Reading a nanobody interface through its mutations

The target is a bacterial DUF6429 domain-containing protein, possibly just one domain of it: MEYDKDKVDEMTLALMFLVTSKQGDGGKAWRAFDLQTLHRLHAKGWLGEPKSREILVPVTPEGMKKAEELFRKHFQT

The starting binder is a nanobody: QVQLQESGGGLVQAGGSLRLSCAASGSIVSSLIMGWYRQAPGKQRELVAHSLTDGSINYADSVKGRFTISRDNAKNTVYLQMNSLKPEDTAVYYCNAVEEISGLDSDDYWGQGTQVTVSS

Predicted starting complex, target first:
Amino acid sequence: MEYDKDKVDEMTLALMFLVTSKQGDGGKAWRAFDLQTLHRLHAKGWLGEPKSREILVPVTPEGMKKAEELFRKHFQT
Amino acid sequence: QVQLQESGGGLVQAGGSLRLSCAASGSIVSSLIMGWYRQAPGKQRELVAHSLTDGSINYADSVKGRFTISRDNAKNTVYLQMNSLKPEDTAVYYCNAVEEISGLDSDDYWGQGTQVTVSS
């Protein structure tokens, strides 16, 4: 099935806002999403490298800002 | 297990070109997320380019338009064509393969790295 990968990436990052803990300028988030999406988010500069056998993925400072922005845009009441 | 062997690094003048090759064994590259990373002294390793199994190809902003990742499935090899090289491209370049072992996890493999040095 063909789908909009960029929209999936943005919605995934928006939802990751709920599971991201702050560390310095960035954060860490629970990574329970498909590997292709995680690697696209890494290439977009929003996540650090998704590493083998780690349950958390780094969230970059830009990713932290974008995650909150997208979460508020789509889910804030 | 997947083994990766890089080649094609070296010394080149600014504005020049190099093609890096990554020959894989132990699995077929068409089933793997294949990528190139680089690390300059004193800096963290950064993604340069990757080719995902979903058809996605992505580049770091700093190399977009100058570098091209490609696959040759018949040779089980991945390439990084690097054009218009700049001194800031100087780094050790690593081939990376990601093999999915479940829906949520992977095995990650790295080559030994190949030095690229761009002189002015």
């Amino acid at each position: 099935m063909e789908y909009d990968k960029d929209k999936v990436d943005e919605m995934t990052l928006a939802l990751m806002f709920l599971v991201t803990s702050k560390q310095g300028d960035g954060g860490k988030a629970w990574r329970a999403f498909d590997l292709q999406t995680l690697h696209r988010l890494h290439a977009k500069g929003w996540l650090g490298e998704p590493k083998s056998r780690e349950i958390l993925v780094p969230v970059t400072p830009e990713g932290m800002k974008k995650a909150e922005e997208l979460f508020r845009k789509h889910f804030q009441t | 297990q997947v083994q990766l062997q890089e080649s094609g690094g070296g010394l080149v003048q600014a504005g020049g070109s190099l093609r890096l090759s990554c020959a894989a064994s132990g699995s077929i590259v068409s089933s793997l997320i294949m990528g190139w990373y680089r690390q300059a002294p004193g800096k963290q390793r950064e993604l340069v380019a990757h080719s995902l199994t979903d058809g996605s190809i992505n580049y770091a902003d700093s190399v977009k338009g100058r570098f091209t990742i490609s696959r040759d499935n018949a040779k089980n090899t991945v390439y990084l064509q690097m054009n218009s090289l700049k001194p800031e491209d100087t780094a050790v370049y690593y081939c990376n393969a990601v093999e999915e072992i479940s829906g949520l996890d992977s095995d990650d493999y790295w080559g030994q790295g190949t030095q690229v040095t761009v002189s002015s």

The site spans a helical patch on the target, including Leu35, Gln36, His39, Arg40, His42 and Ala43, and loops at Arg31 to Asp34 and Glu49 to Glu54. The nanobody's CDR2 lies against the helical patch, CDR3 reaches both loops, and several framework residues join in. Numbering is sequential along each chain, with no antibody scheme applied.

Nothing here is measured: the structures are computed, and each outcome comes from comparing predicted interfaces. Every mutant is built on the running best, and all mutations are in the binder.

L52E changes a CDR2 leucine that rests against target Gln36, His39 and Arg40. Predicted binding deteriorates versus the running best, and the mutant has no reliable docked position. Glutamate might seem a natural partner for Arg40, but this spot probably needs a nonpolar surface more than a charge.

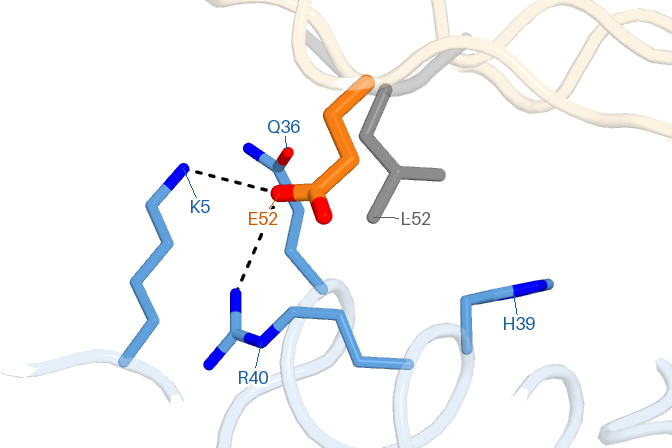
L52E beside target Gln36, His39 and Arg40, with the old side chain gray, the new one orange and target residues blue. Dashes in these pictures mark polar contacts in a single prediction; the description keeps to bonds found in a majority of the models.

D107N+D108E alters neighboring CDR3 aspartates. Asp107 forms a salt bridge with target Arg53, while Asp108 hydrogen-bonds to the backbone of target Ser52 and sits near the like-charged Glu49. The predicted call is sharply reduced binding, with no dependable pose. Either mutation could be responsible, since one removes Arg53's charge partner and the other lengthens an acid near an acid.

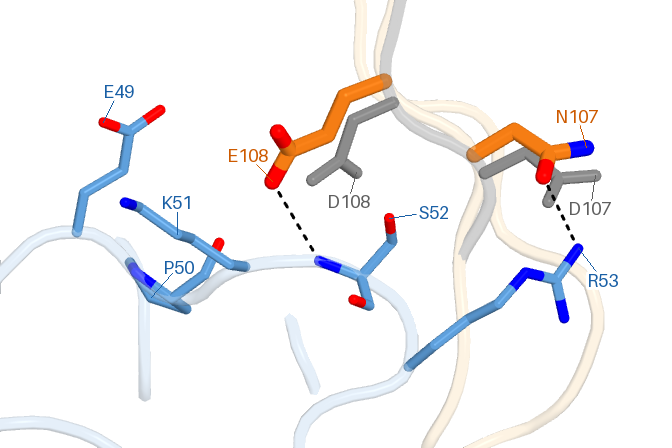
D107N and D108E beside target Glu49, Ser52 and Arg53.

T53F+Y59F replaces CDR2's Thr53, which hydrogen-bonds to target Gln36, and Tyr59, which has no lasting target contact. I'd call this a predicted winner, and it becomes the running best. Phe53 keeps the backbone bond to Gln36 and lies against target Leu35 and Gln36, while binder Asp54 gains a salt bridge to target Lys5. Phe59 stays off the interface, so position 53 is the likelier contributor, though neither mutation is tested alone.

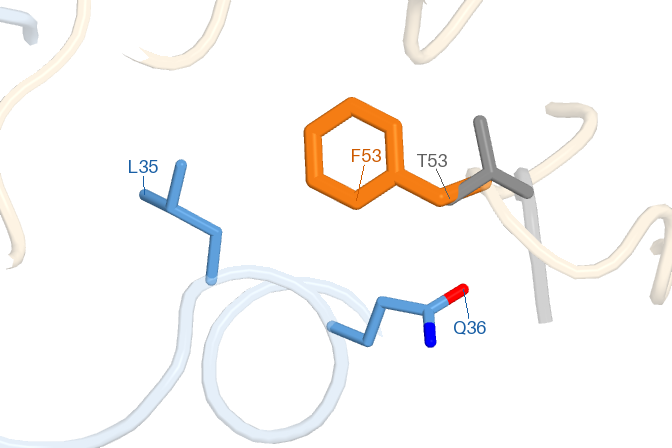
T53F beside target Leu35 and Gln36.

F53A+L104D removes that new ring along with a CDR3 leucine that touches target Phe33. Modelled binding falls below the running best. Ala53 retains only its backbone bond to Gln36, while Asp104 contacts target Ala32 and Phe33 and gains a backbone bond to Arg31. Giving up two hydrophobic side chains may outweigh that gain, but their effects can't be separated.

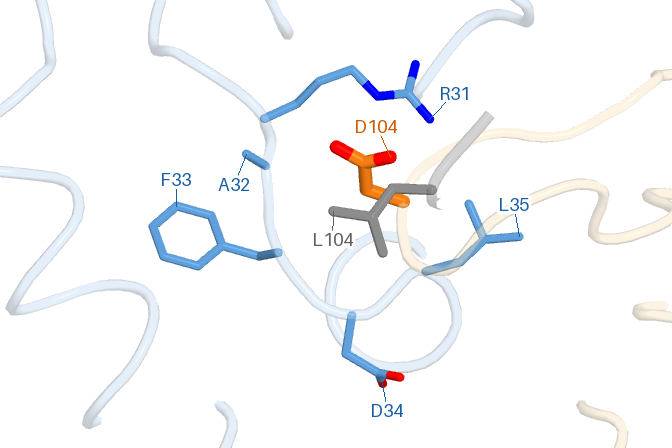
L104D beside target Arg31, Ala32 and Phe33.

D105P changes a CDR3 residue that leans on target Arg53 and hydrogen-bonds to its backbone. The prediction is a steep loss of binding, and no convincing complex emerges. Proline restricts the backbone and lacks an amide hydrogen, so it may keep CDR3 from taking the shape this site needs.

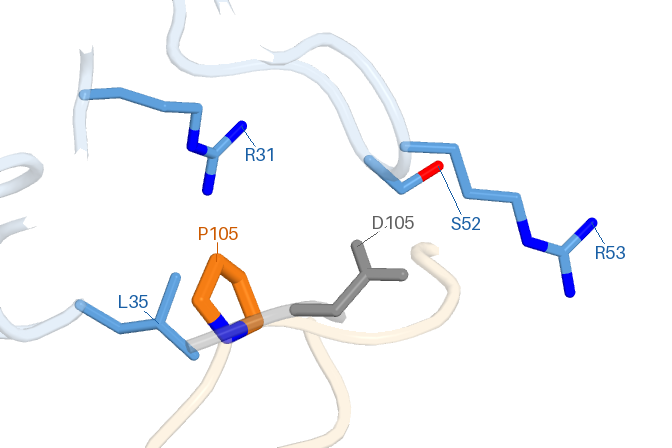
D105P, laid onto the earlier design's pose, beside target Ser52 and Arg53.

S106F puts a large ring in place of a small CDR3 serine touching target Leu35. I'd count it a loser for predicted binding. Phe106 reaches target Arg31, Leu35, Pro50, Lys51 and Ser52, but binder Asp108 loses its hold on Ser52. The added bulk seems to displace its neighbors, so touching more of the target need not help.

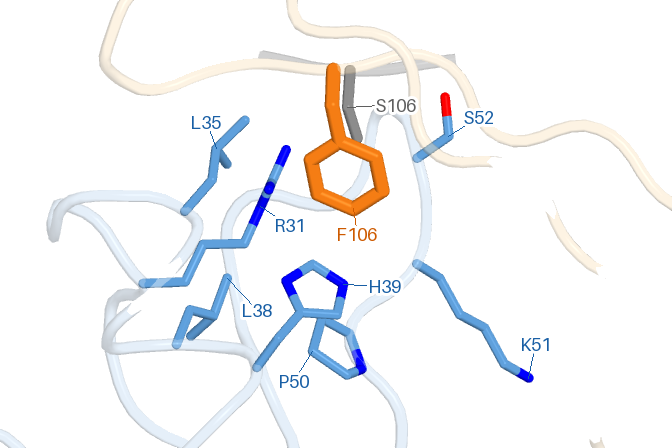
S106F beside target Arg31, Leu35, Pro50, Lys51 and Ser52.

V98H+D108H changes CDR3's Val98, which grazes target His39, and Asp108, still bonded to target Ser52 near Glu49. Predicted binding deteriorates badly, leaving no trustworthy pose. One or both rings may be too bulky, though there are no contacts to confirm it.

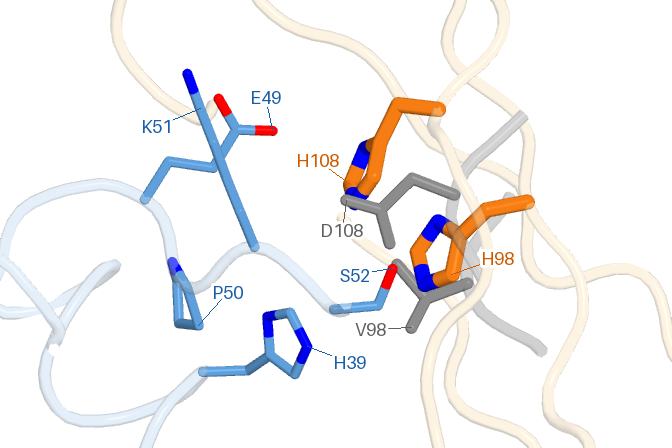
V98H and D108H beside target His39, Glu49 and Ser52.

D105N+D108N swaps the aspartates bonded to the backbones of target Arg53 and Ser52 for amides of similar shape. The computed call is enhanced binding, and this is the new running best. Asn105 hydrogen-bonds to the backbone of target Arg53 and Glu54, and Asn108 to Glu49, the Pro50 backbone and Ser52. Binder Ile101 and Ser106 also engage Arg53. The pair probably helps by easing repulsion near Glu49 and supplying hydrogen-bond donors, which a charged aspartate side chain lacks.

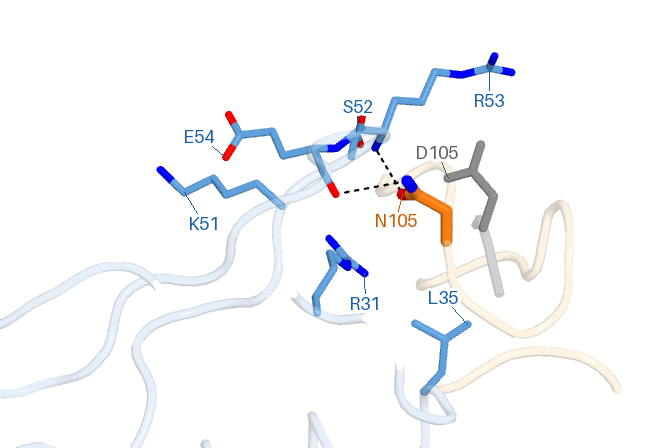
D105N beside target Ser52, Arg53 and Glu54.

F53R+G103Q changes the ring lying on target Leu35 and Gln36, plus a CDR3 glycine that brushes target Phe33, Asp34 and Leu35. This looks like a loser for modelled binding. Arg53 of the binder keeps only the backbone bond to Gln36, Gln103 finds no stable partner, and Asn105 loses its bond to target Glu54. Long polar side chains may suit one or both positions poorly.

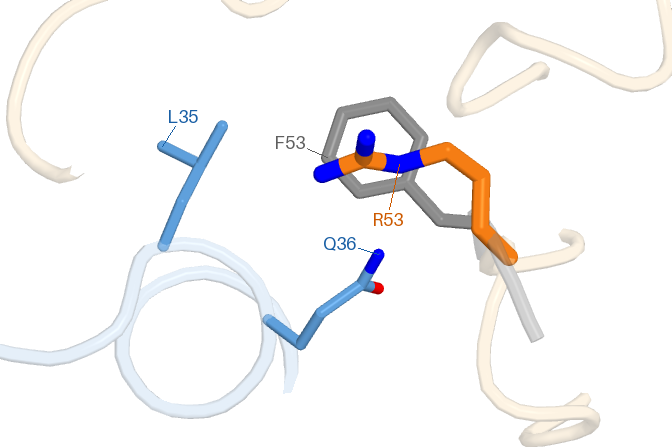
F53R beside target Leu35 and Gln36.

L104H revisits the leucine against target Phe33. Predicted binding improves over the running best, so His104 is carried forward. It contacts target Arg31, Ala32 and Phe33 and makes a backbone hydrogen bond to Arg31. Asp104 made that bond too, in a mutant that fared worse, so the advantage may come from how a flat, polar ring fits against this loop.

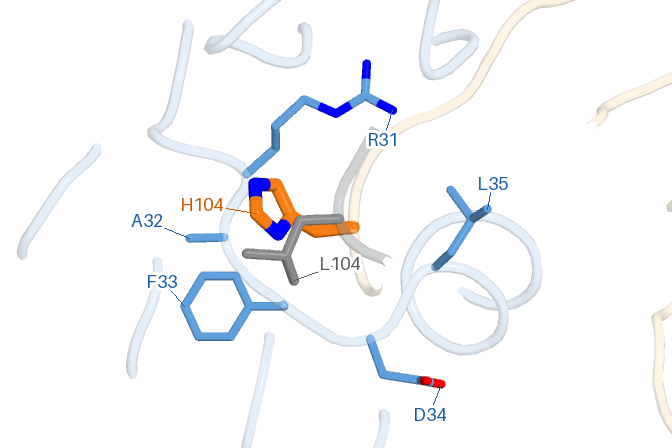
L104H beside target Arg31, Ala32 and Phe33.

L52E+S106N changes Leu52, now against target Gln36 and Arg40, and Ser106, whose backbone pairs with that of target Arg53. The forecast is much weaker binding, with no credible docking. L52E was already unfavorable alone. Asn106 may add crowding, but its share is unknown.

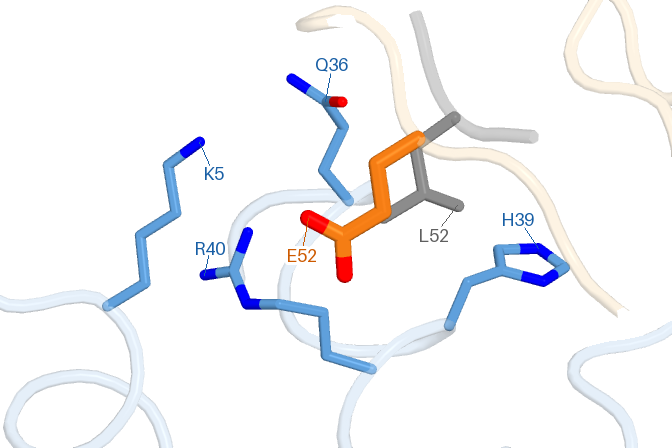
L52E, laid onto the earlier design's pose, beside target Gln36, His39 and Arg40.

V98I+E100H changes CDR3 residues resting on target His39 and Leu35, respectively. I'd call it a heavy loser for predicted binding. Both replacements keep those partners, but farther along the loop Gly103 loses a backbone bond to Leu35, His104 leaves target Phe33, and Asn105 loses its bond to target Arg53. The mutations may be unsettling the loop as a whole.

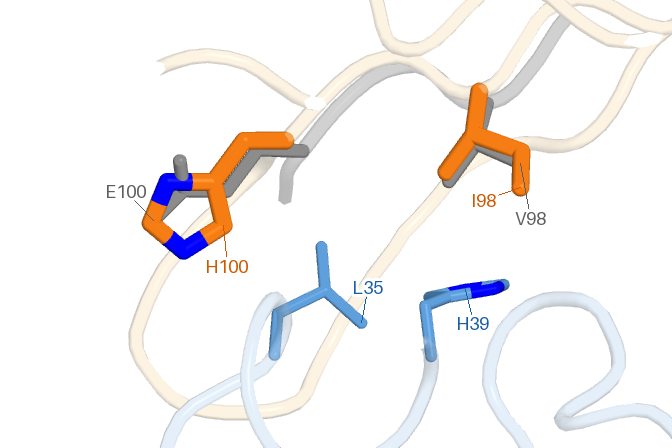
V98I and E100H beside target Leu35 and His39.

G103S+N105I replaces Gly103, backbone-bonded to target Leu35, and Asn105, bonded to the backbone of target Arg53 and Glu54. Predicted binding holds steady, and the running best stays. Ser103 preserves the backbone bond, while Ile105 trades its hydrogen bonds for packing against target Arg53 and Ile55. Nonpolar contact may compensate, suggesting that those bonds are replaceable.

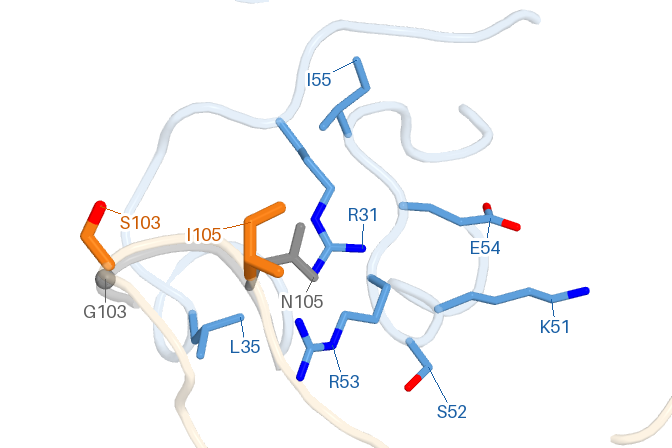
G103S and N105I beside target Leu35, Arg53, Glu54 and Ile55.

S106R gives a long, charged side chain to the residue whose backbone pairs with target Arg53. The predicted call is greatly reduced binding, and the complex has no reliable pose. As with phenylalanine, size is a plausible cause, perhaps compounded by the positive charge of nearby target Arg31.

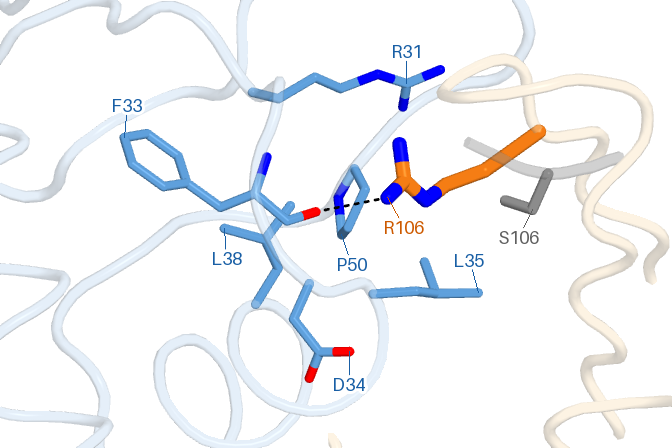
S106R beside target Arg31, Leu35, Leu38 and Pro50.

F53L trims the CDR2 ring on target Leu35 and Gln36 to a leucine. I'd call it neutral for predicted binding, and Phe53 is kept. Leu53 holds the backbone bond to Gln36 but loses the packing, while binder Ile33 picks up Leu35 and Gln36. The ring therefore seems dispensable here, although similar help from Ile33 did not rescue the earlier alanine and arginine double mutants.

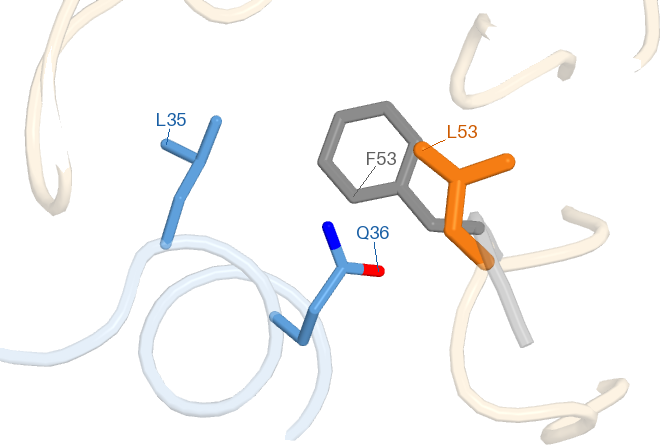
F53L beside target Leu35 and Gln36.

L52Y enlarges the leucine between target Gln36 and Arg40. Modelled binding drops far below the running best. Tyr52 keeps both partners and adds target His39, but binder Asp54 loses its backbone bond to Gln36 and framework Trp110 leaves target Glu49. A loss so far from the mutation suggests that the ring shifts how the whole nanobody sits.

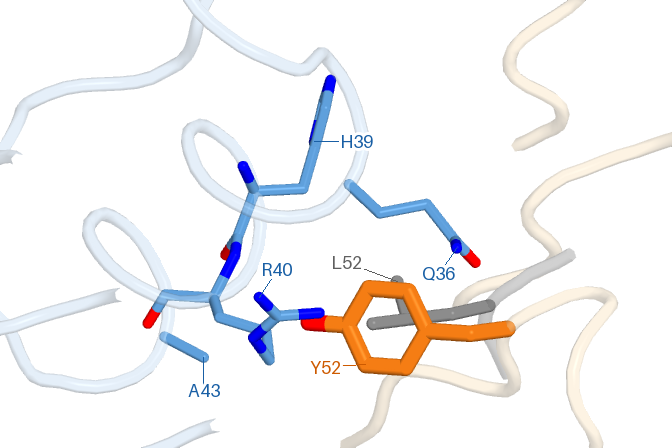
L52Y beside target Gln36, His39 and Arg40.

D107H+N108S changes Asp107, the salt-bridge partner of target Arg53, and Asn108, bonded to target Pro50 and Ser52. The prediction is a large reduction in binding. His107 only skims Ser52 and Arg53, Ser108 loses the Pro50 bond, and binder Ile101 and Asn105 both let go of Arg53. The salt bridge may organize this region, though the change at 108 could matter as well.

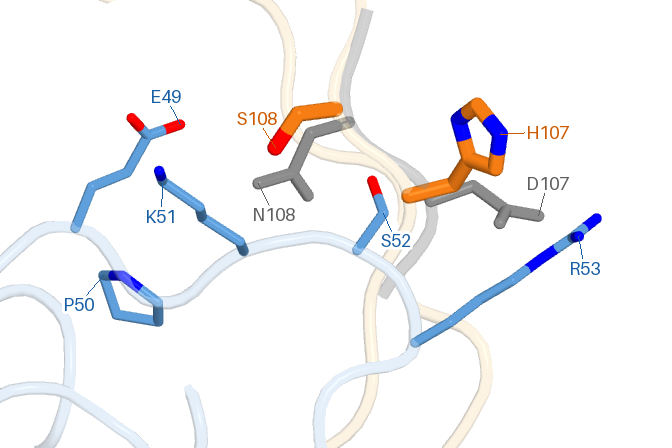
D107H and N108S beside target Pro50, Ser52 and Arg53.

H50E replaces a CDR2 histidine lying against target His39. I'd mark it a major loser for predicted binding. Glu50 keeps that contact and adds a hydrogen bond to His39, while binder Leu52 loses target Arg40 and Asn105 loses target Glu54. The contacts don't fully explain so large a drop; partly burying a charge may cost more than the new bond returns.

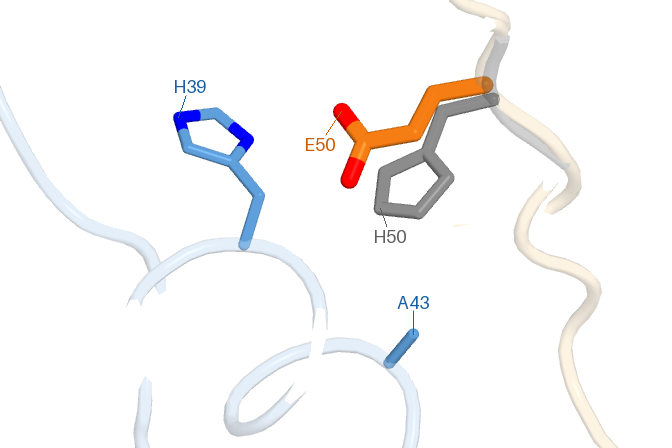
H50E beside target His39 and Ala43.

F53I+N108E changes Phe53, on target Leu35 and Gln36, and Asn108, bonded to target Pro50 and Ser52. Predicted binding deteriorates severely, with no dependable pose. Since leucine was tolerated at 53, suspicion falls on returning an acid to the vicinity of target Glu49, though isoleucine's branching could also be at fault.

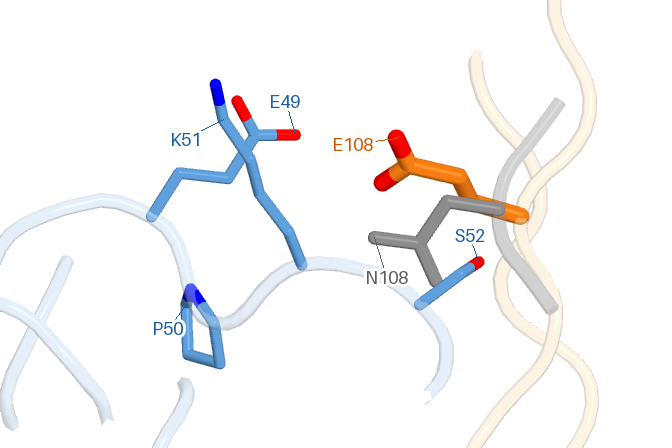
N108E beside target Glu49, Pro50, Lys51 and Ser52.

The overall best carries T53F+Y59F+L104H+D105N+D108N, has a confidently modelled interface, and is predicted to bind far better than the start: QVQLQESGGGLVQAGGSLRLSCAASGSIVSSLIMGWYRQAPGKQRELVAHSLFDGSINFADSVKGRFTISRDNAKNTVYLQMNSLKPEDTAVYYCNAVEEISGHNSDNYWGQGTQVTVSS

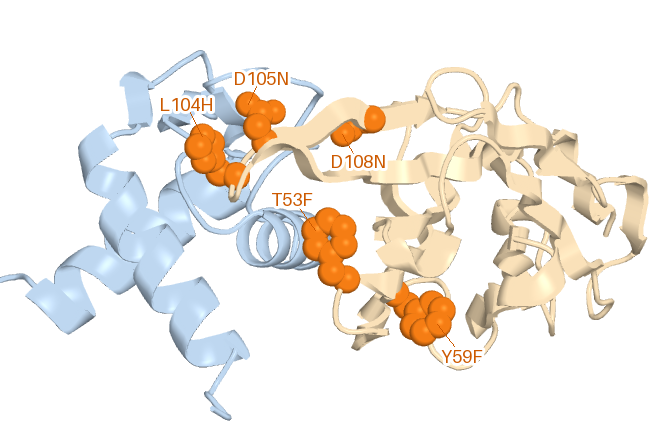
The whole final complex, with the target pale blue, the binder pale orange and side chains that differ from the start as orange spheres.

On the target's helical patch, the predictions favor a close, mostly uncharged fit. Binder His50 and Val98 meet target His39, Leu52 lies on Gln36 and Arg40, and phenylalanine or leucine serves at 53, with its backbone bonded to Gln36. Binder Asp54 pairs with target Lys5. The framework contributes too, with Tyr37 and Leu47 at target His42 and Arg45 and Trp110 at target Glu49, although none of these was mutated.

Along the target's loops, the predictions favor a CDR3 that can make backbone hydrogen bonds. That means histidine at 104 against target Arg31 to Phe33, a small serine at 106, and asparagine at 108 near target Glu49 and Pro50. Position 105 takes asparagine, or isoleucine when accompanied by Ser103, and Asp107 supplies the countercharge for target Arg53. The evidence for 107 and 108 comes entirely from double mutants.

The models argue against glutamate at binder positions 50 and 52, and probably 108, as well as tyrosine at 52, proline at 105 and large side chains at 106. They also discourage changing Val98 and Glu100 together. An added contact is worth little if the rest of the interface loosens to make room for it.